Changing an antibody Fv against a Wolbachia tetratricopeptide repeat protein

The binder covers two neighboring helix ends and the loops that follow them on a tetratricopeptide repeat protein from an unclassified Wolbachia. This surface mixes histidines and tyrosines with a few lysines.

Target sequence, possibly one domain of the protein: MFSRSLTGSKKHYDSDHFEIVKPLANLGTVYGTLGDPQKAKELFERALPIFEKHYGSGHVQVAKLLANLGIAYGALGDHKKQEELLEQALPIFEKHYGPDHPEVAKLLAELDDI

Starting Fv: VH: QVQLVQSGAEVKKPGSSVKVSCKASGYTFSDFEMHWVRQAPGQGLEWMGWIDLEDDTIQYNEKFKGRVTITADKSTSTAYMELSSLRSEDTAVYYCARIGGDGGYWGQGTTVTVSS VL: DIQMTQSPSSLSASVGDRVTITCKASQNINRLLAWYQQKPGKAPKSLISSATNLQSGVPSRFSGSGSGTDFTLTISSLQPEDFATYFCQQEYSSSNTFGQGTKVEIK

All structures here are models, and every effect on binding is a computed judgment of the modelled interface, with nothing measured. Numbering runs sequentially along each chain, without an antibody scheme. Binder residues carry VH or VL, and all others belong to the target.

At the start, VH Asp31 and VH Phe32 meet His54, while CDR-H3 hydrogen-bonds to the backbone of Lys53 and Tyr55. CDR-H2 gathers around His96, and CDR-L3 lies against Pro91 and Lys95.

Candidate 1. VH Asp52 to Tyr and VH Thr57 to Gln together give a higher predicted affinity. Both old side chains hydrogen-bond to His96 and pack against it. The tyrosine gives up that bond but spans His59, Val60 and His96 and hydrogen-bonds to Gln61, which VH Glu54 releases. The glutamine rests on His96 and Tyr97. Nearby, VH Asp31 gains a backbone hydrogen bond to His59, VH Phe32 reaches Tyr55, and VH Asp55 settles against His96. Broader coverage of these rings probably outweighs the lost bonds, and both changes are carried forward.

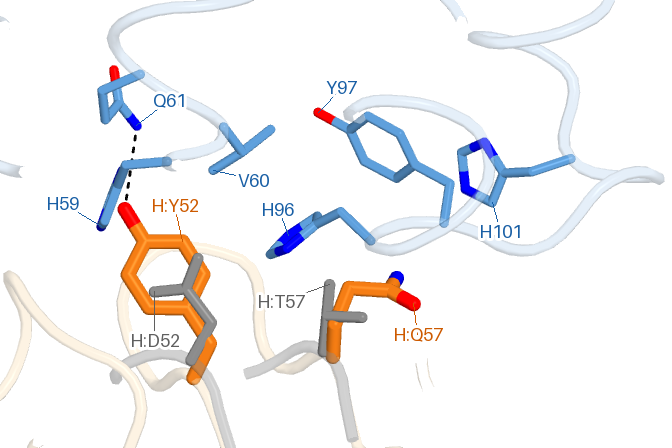
VH Asp52 to Tyr and VH Thr57 to Gln, with old side chains in gray, new ones in orange, and target residues including His59, Val60, Gln61, His96 and Tyr97 in blue. Dashes in these pictures mark polar contacts in a single prediction; the description keeps to bonds found in a majority of the models.

Candidate 2. VH Ile99 to Glu with VL Glu91 to Asn is predicted to be beneficial. Neither residue at VH 99 makes a steady target contact, and VL 91 keeps its hydrogen bond to Lys95, which uses the binder's backbone and so needs no particular side chain. The contacts do not explain the gain. Both changes join the best design so far.

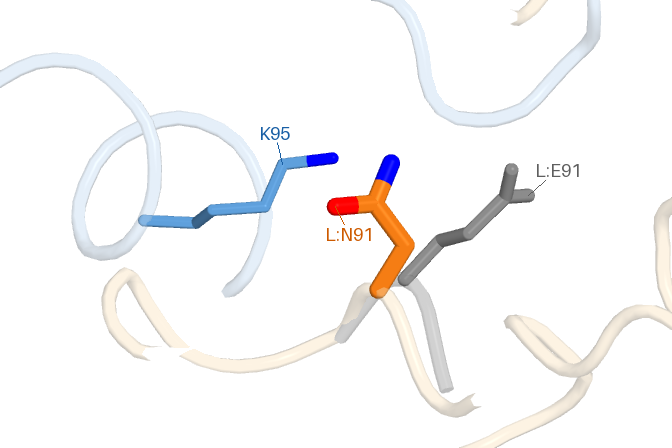
VL Glu91 to Asn, shown with target Lys95.

Candidate 3. With VH Glu54 to Thr and VL Ser94 to Trp, the Fv is predicted to bind worse. VH 54 only grazes Gln61 in either form. The tryptophan keeps the serine's contact with Lys95 and extends to Pro99, yet the added surface brings no net benefit. The indole may fit this edge poorly, or losing the acid may be the cost. Neither change is kept.

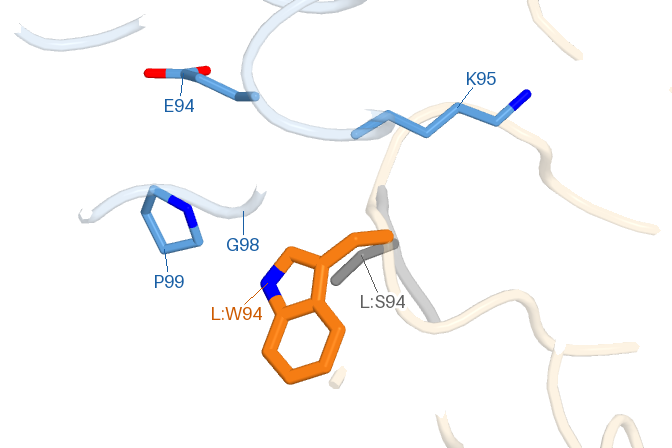
VL Ser94 to Trp beside target Glu94, Lys95, Gly98 and Pro99.

Candidate 4. Pairing VL Tyr92 to Phe with VL Ser94 to Trp lowers predicted affinity. The tyrosine lies against Pro91, whereas the phenylalanine merely brushes Lys95. The tryptophan stays on Lys95, and VL Ser50 loses its hydrogen bond to Ser57. Tryptophan has now appeared in two unfavorable pairs, which casts suspicion on it without isolating it. The pair is dropped.

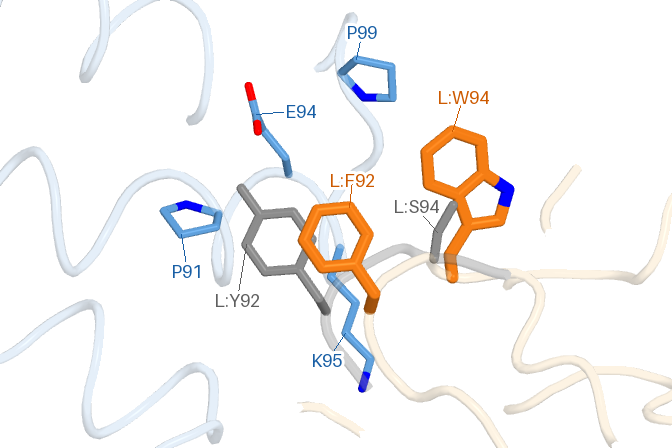
VL Tyr92 to Phe and VL Ser94 to Trp, with target Pro91, Glu94, Lys95 and Pro99.

Candidate 5. VH Phe32 to Trp plus VH Glu33 to Pro is computed to be strongly unfavorable. The tryptophan still covers His54 and Tyr55, and VH 33 exchanges a marginal contact with His96 for one with His59. Next door, VH Asp31 loses both its hydrogen bond to His54 and its packing on Tyr55. A bulkier ring or the proline's constrained backbone could displace this part of CDR-H1. Both are discarded.

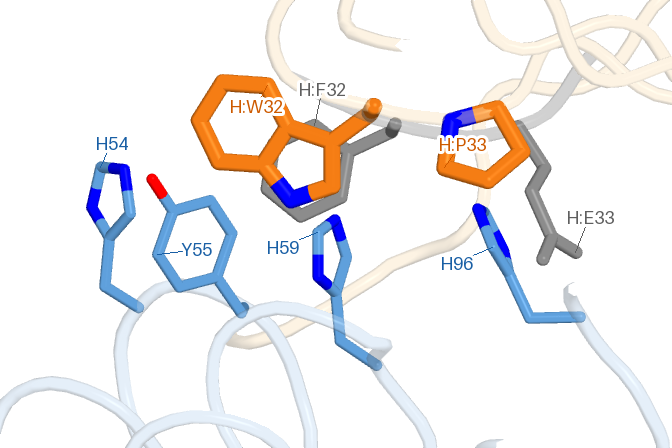
VH Phe32 to Trp and VH Glu33 to Pro near target His54, Tyr55, His59 and His96.

Candidate 6. Changing VH Asp31 to Thr and VH Phe32 to Ser is expected to give a much weaker binder. The original pair supplies hydrogen bonds to His54 and His59 and packing across His54 and Tyr55. Without it, the Fv cannot be placed reliably on the target. Removing a carboxylate and an aromatic ring together plausibly strips CDR-H1 of its hold, so the original residues stay.

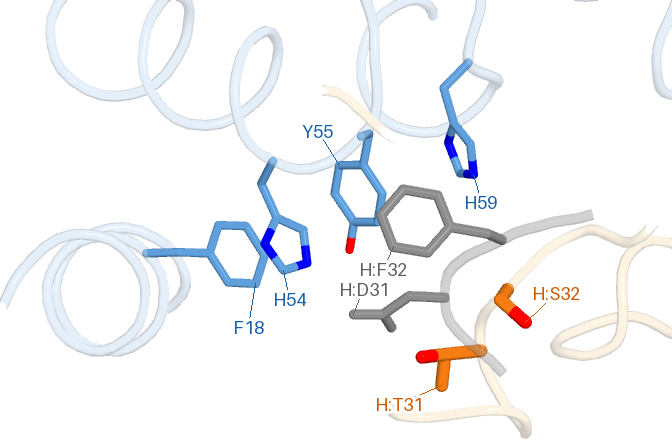
VH Asp31 to Thr and VH Phe32 to Ser, with target Phe18, His54, Tyr55 and His59.

Candidate 7. VH Glu33 to Asp, combined with VL Tyr92 to Phe, is predicted to be deleterious. The shorter acid loses its faint contact with His96. The phenylalanine only skims Pro91 and Lys95, and the bond from VL Ser50 to Ser57 disappears again. The tyrosine hydroxyl may help seat VL, though the change in VH could also be responsible. Neither goes forward.

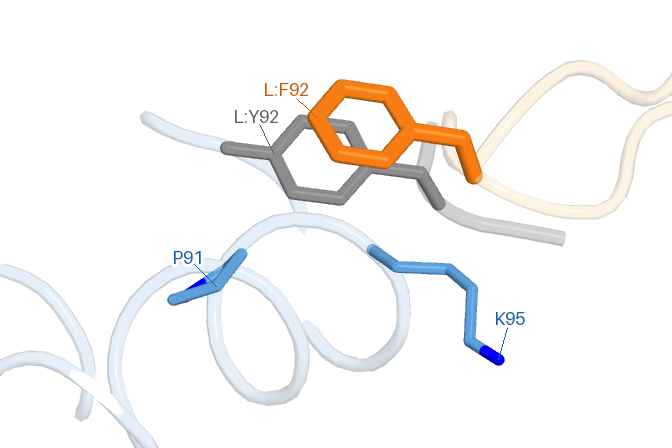
VL Tyr92 to Phe beside target Pro91 and Lys95.

Candidate 8. VH Ser30 to Thr with VL Leu32 to Glu is predicted to bind better. VH 30 has no steady target contact before or after, and the glutamate gives up the leucine's light touch on Gly58 and Ile92. The bond from VL Ser50 to Ser57 and the packing of VL Tyr92 on Pro91 also vanish, so their loss is a doubtful explanation for candidates 4 and 7. An exposed acid may suit this lysine-bearing surface better than leucine, but no new contact accounts for the gain. Both changes enter the best design so far.

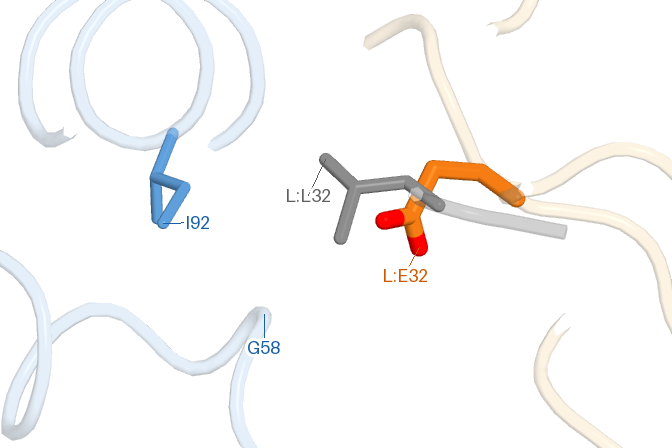
VL Leu32 to Glu, shown with target Gly58 and Ile92.

Candidate 9. VH Leu53 to Pro and VH Gly100 to His are together predicted to be neutral. VH 53 stays clear of the target, the histidine loses the glycine's slight contact with Tyr55, and VH Phe32 picks up His59. With neither new side chain engaging the target, little difference is unsurprising. The best design so far is unchanged.

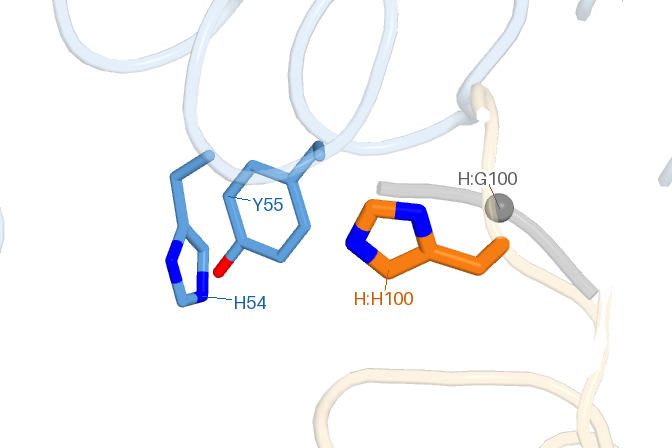
VH Gly100 to His near target His54 and Tyr55.

Candidate 10. When VH Gly100 to His comes with VH Gly104 to Leu, predicted affinity is much lower. Neither new side chain makes a steady target contact, but the Fv shifts on the target. Since the histidine is tolerated in candidate 9, the leucine or the combination is the likelier cause. Glycine allows backbone angles that other residues resist, and CDR-H3 may depend on that freedom. Both glycines are retained.

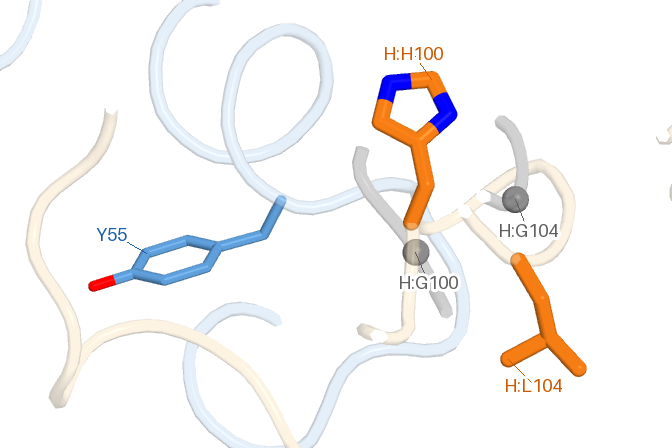
VH Gly100 to His and VH Gly104 to Leu, with target Tyr55.

Candidate 11. VH Asp31 to Ile together with VH Tyr52 to Gly is predicted to be highly deleterious. Isoleucine cannot reproduce the aspartate's hydrogen bond to His54, and glycine removes the ring spanning His59, Val60 and His96, along with the bond to Gln61. The model yields no dependable binding arrangement, probably because two anchors go at once. Neither change survives.

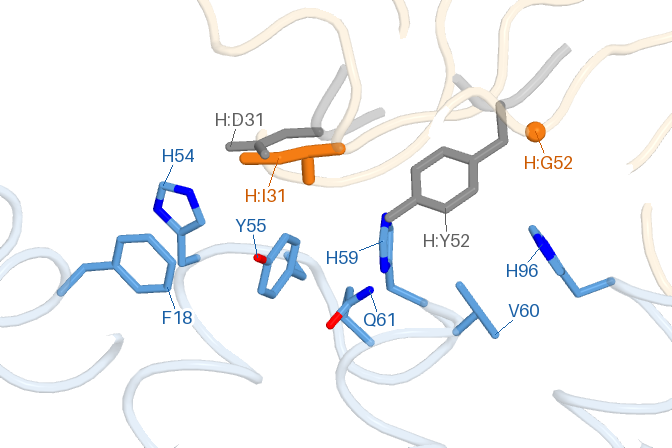
VH Asp31 to Ile and VH Tyr52 to Gly among target residues including His54, Tyr55, His59, Val60, Gln61 and His96.

Candidate 12. An Fv with VH Asp55 to Ala and VH Gly101 to Asp is predicted to bind far worse. VH Asp55 normally packs against His96 and hydrogen-bonds to it, while VH Gly101 pairs backbone to backbone with Tyr55. The variant's placement is too uncertain to read new contacts. Alanine cannot make the side-chain bond, and an aspartate might disturb the close backbone approach. The pair is set aside.

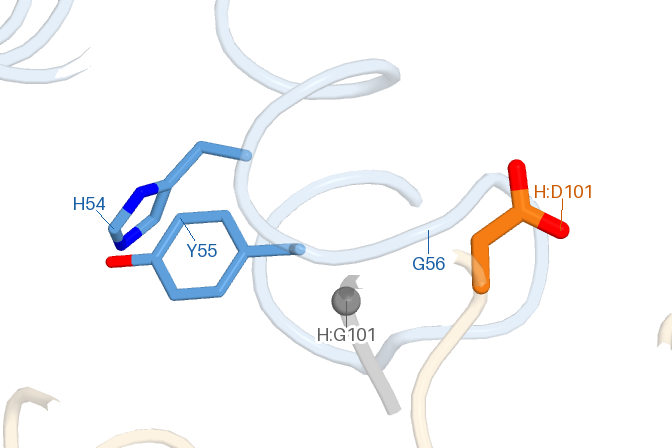
VH Gly101 to Asp, overlaid on the earlier design's pose, with target His54, Tyr55 and Gly56.

Candidate 13. VH Glu33 to Gly with VH Asp55 to Val is computed to be very unfavorable. Both acids contact His96, the glutamate marginally and the aspartate through a hydrogen bond, and without them no trustworthy pose emerges. Together with candidate 12, this suggests that His96 prefers a hydrogen-bonding partner at VH 55 to a nonpolar one, although each result involves a second change. The acids remain.

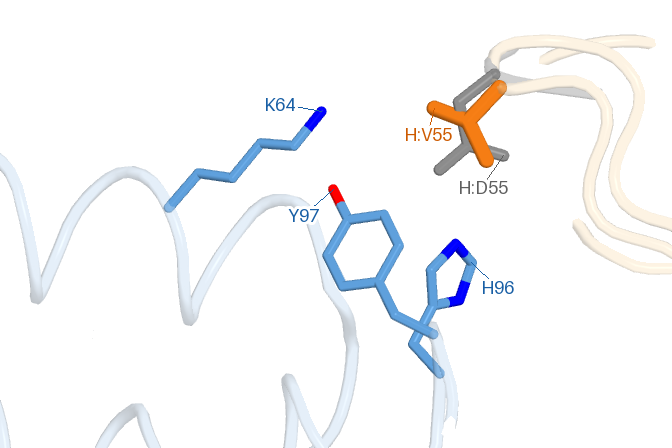
VH Asp55 to Val, overlaid on the earlier design's pose, with target Lys64, His96 and Tyr97.

Candidate 14. Predicted affinity is lower with VH Gln59 to Phe and VL Ser94 to Asp. The glutamine hydrogen-bonds to the backbone of His96, which phenylalanine cannot do, and the ring leans on Tyr97 instead. The aspartate keeps only a glancing contact with Lys95, forming no salt bridge despite the opposite charges. The new packing apparently fails to repay these losses, and both changes are dropped.

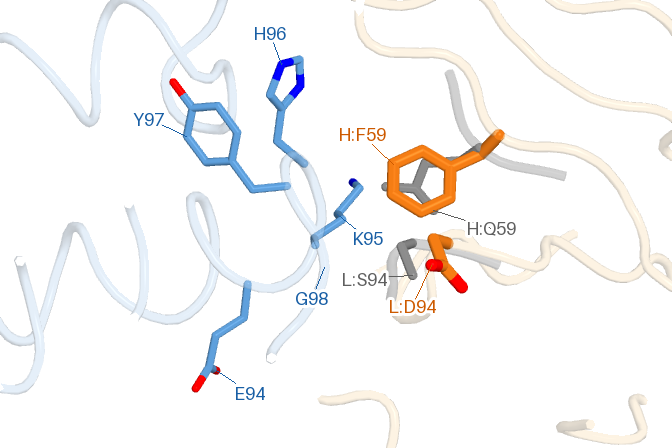
VH Gln59 to Phe and VL Ser94 to Asp, with target residues Glu94 through Gly98.

Candidate 15. VH Tyr52 to Phe plus VH Asp55 to Arg makes for a much weaker predicted binder. The phenylalanine keeps Val60 and His96 but loses His59 and Gln61. The arginine leaves His96 for Tyr97, and the whole Fv shifts: VH Asp31 lets go of His54 and Tyr55, and VH Trp50 comes off His96. A long cation seems a poor substitute for a short acid against histidine. Neither change is adopted.

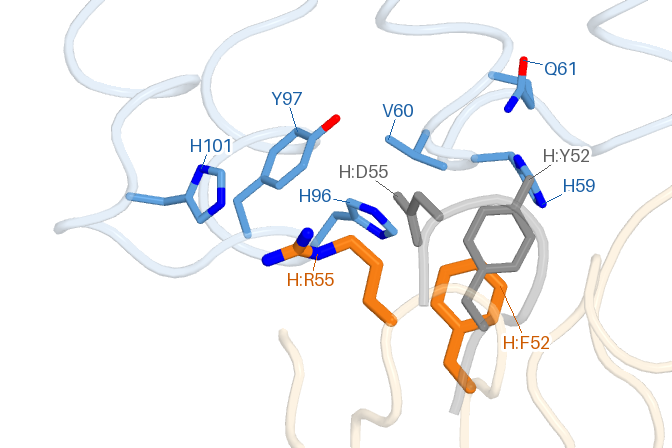
VH Tyr52 to Phe and VH Asp55 to Arg near target His59, Val60, Gln61, His96, Tyr97 and His101.

Candidate 16. VH Tyr52 to Phe with VL Tyr92 to Gln is computed to be unfavorable. This time the phenylalanine keeps all the packing on His59, Val60 and His96, losing only the bond to Gln61. VL 92 remains peripheral, brushing Pro91 as well as Lys95. The missing hydroxyl at VH 52 is a reasonable suspect, and the milder loss hints that the arginine drives much of the drop in candidate 15. Both tyrosines stay.

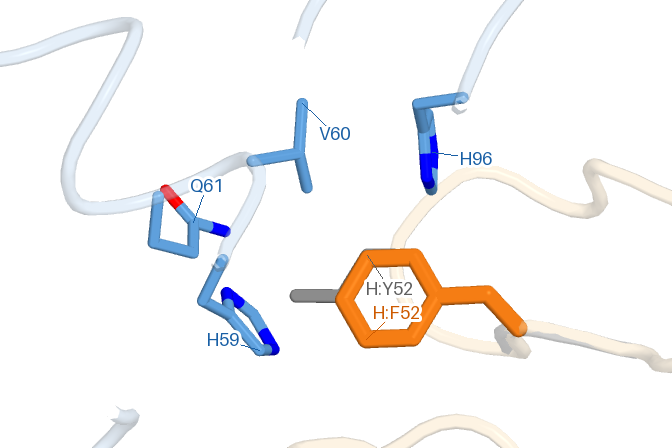
VH Tyr52 to Phe against target His59, Val60, Gln61 and His96.

Candidate 17. VH Tyr52 to Asp alongside VL Ser94 to Asn is predicted to bind much worse. The aspartate recovers its original hydrogen bond and packing with His96 but abandons His59, Val60 and Gln61. The asparagine rests on Lys95 as the serine does. The contacts therefore point to the lost tyrosine, in keeping with candidate 1, and the pair is rejected.

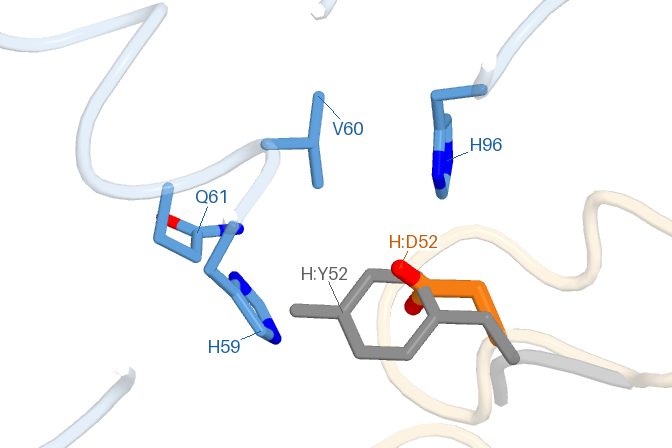
VH Tyr52 to Asp, shown with target His59, Val60, Gln61 and His96.

Candidate 18. With VH Asp31 to Ser and VH Gly101 to Lys, predicted affinity falls sharply. The serine keeps the backbone bond to His59 but loses His54 and Tyr55. The lysine lies along Lys53 through Gly56 and hydrogen-bonds to the backbone of Lys53, while the glycine's backbone bond to Tyr55 is gone. The extra contact seemingly cannot replace these specific interactions, and neither change is kept.

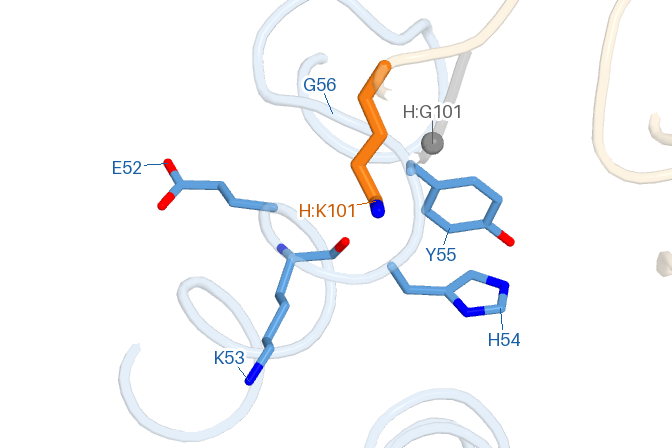
VH Gly101 to Lys beside target residues Glu52 through Gly56.

The best design overall is candidate 8. It carries VH Ser30 to Thr, Asp52 to Tyr, Thr57 to Gln and Ile99 to Glu, plus VL Leu32 to Glu and Glu91 to Asn. It is predicted to bind far better than the starting Fv, with moderate confidence in the modelled interface.

Final Fv: VH: QVQLVQSGAEVKKPGSSVKVSCKASGYTFTDFEMHWVRQAPGQGLEWMGWIYLEDDQIQYNEKFKGRVTITADKSTSTAYMELSSLRSEDTAVYYCAREGGDGGYWGQGTTVTVSS VL: DIQMTQSPSSLSASVGDRVTITCKASQNINRELAWYQQKPGKAPKSLISSATNLQSGVPSRFSGSGSGTDFTLTISSLQPEDFATYFCQQNYSSSNTFGQGTKVEIK

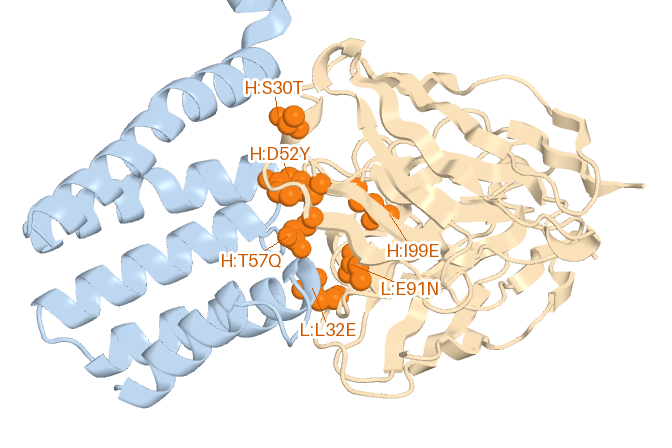
The whole final complex, with the target in pale blue, the binder in pale orange, and side chains that differ from the start as orange spheres.

The predictions favor a binder that holds both histidine-bearing helix ends, mainly through VH. At His54 and Tyr55, they favor a hydrogen-bonding aspartate at VH 31, a phenylalanine at VH 32, and a glycine at VH 101 for the backbone pairing. Between the two patches, tyrosine at VH 52 offers a ring for His59, Val60 and His96 and a hydroxyl for Gln61. Around His96 and Tyr97, the preferred set is tryptophan at VH 50, a short acid at VH 55, and glutamines at VH 57 and VH 59. VL adds a backbone bond from position 91 and a small serine at position 94, both to Lys95.

The predictions argue against nonpolar or positive side chains at VH 55, against replacing VH Asp31 or VH Tyr52, against side chains at VH 101 or VH 104, and against bulk at VL 94. Because the changes all come in pairs, each preference is an inference. Across them, added surface tends not to pay when it costs a well-placed hydrogen bond, unless, as with VH Tyr52, the new residue supplies a bond of its own.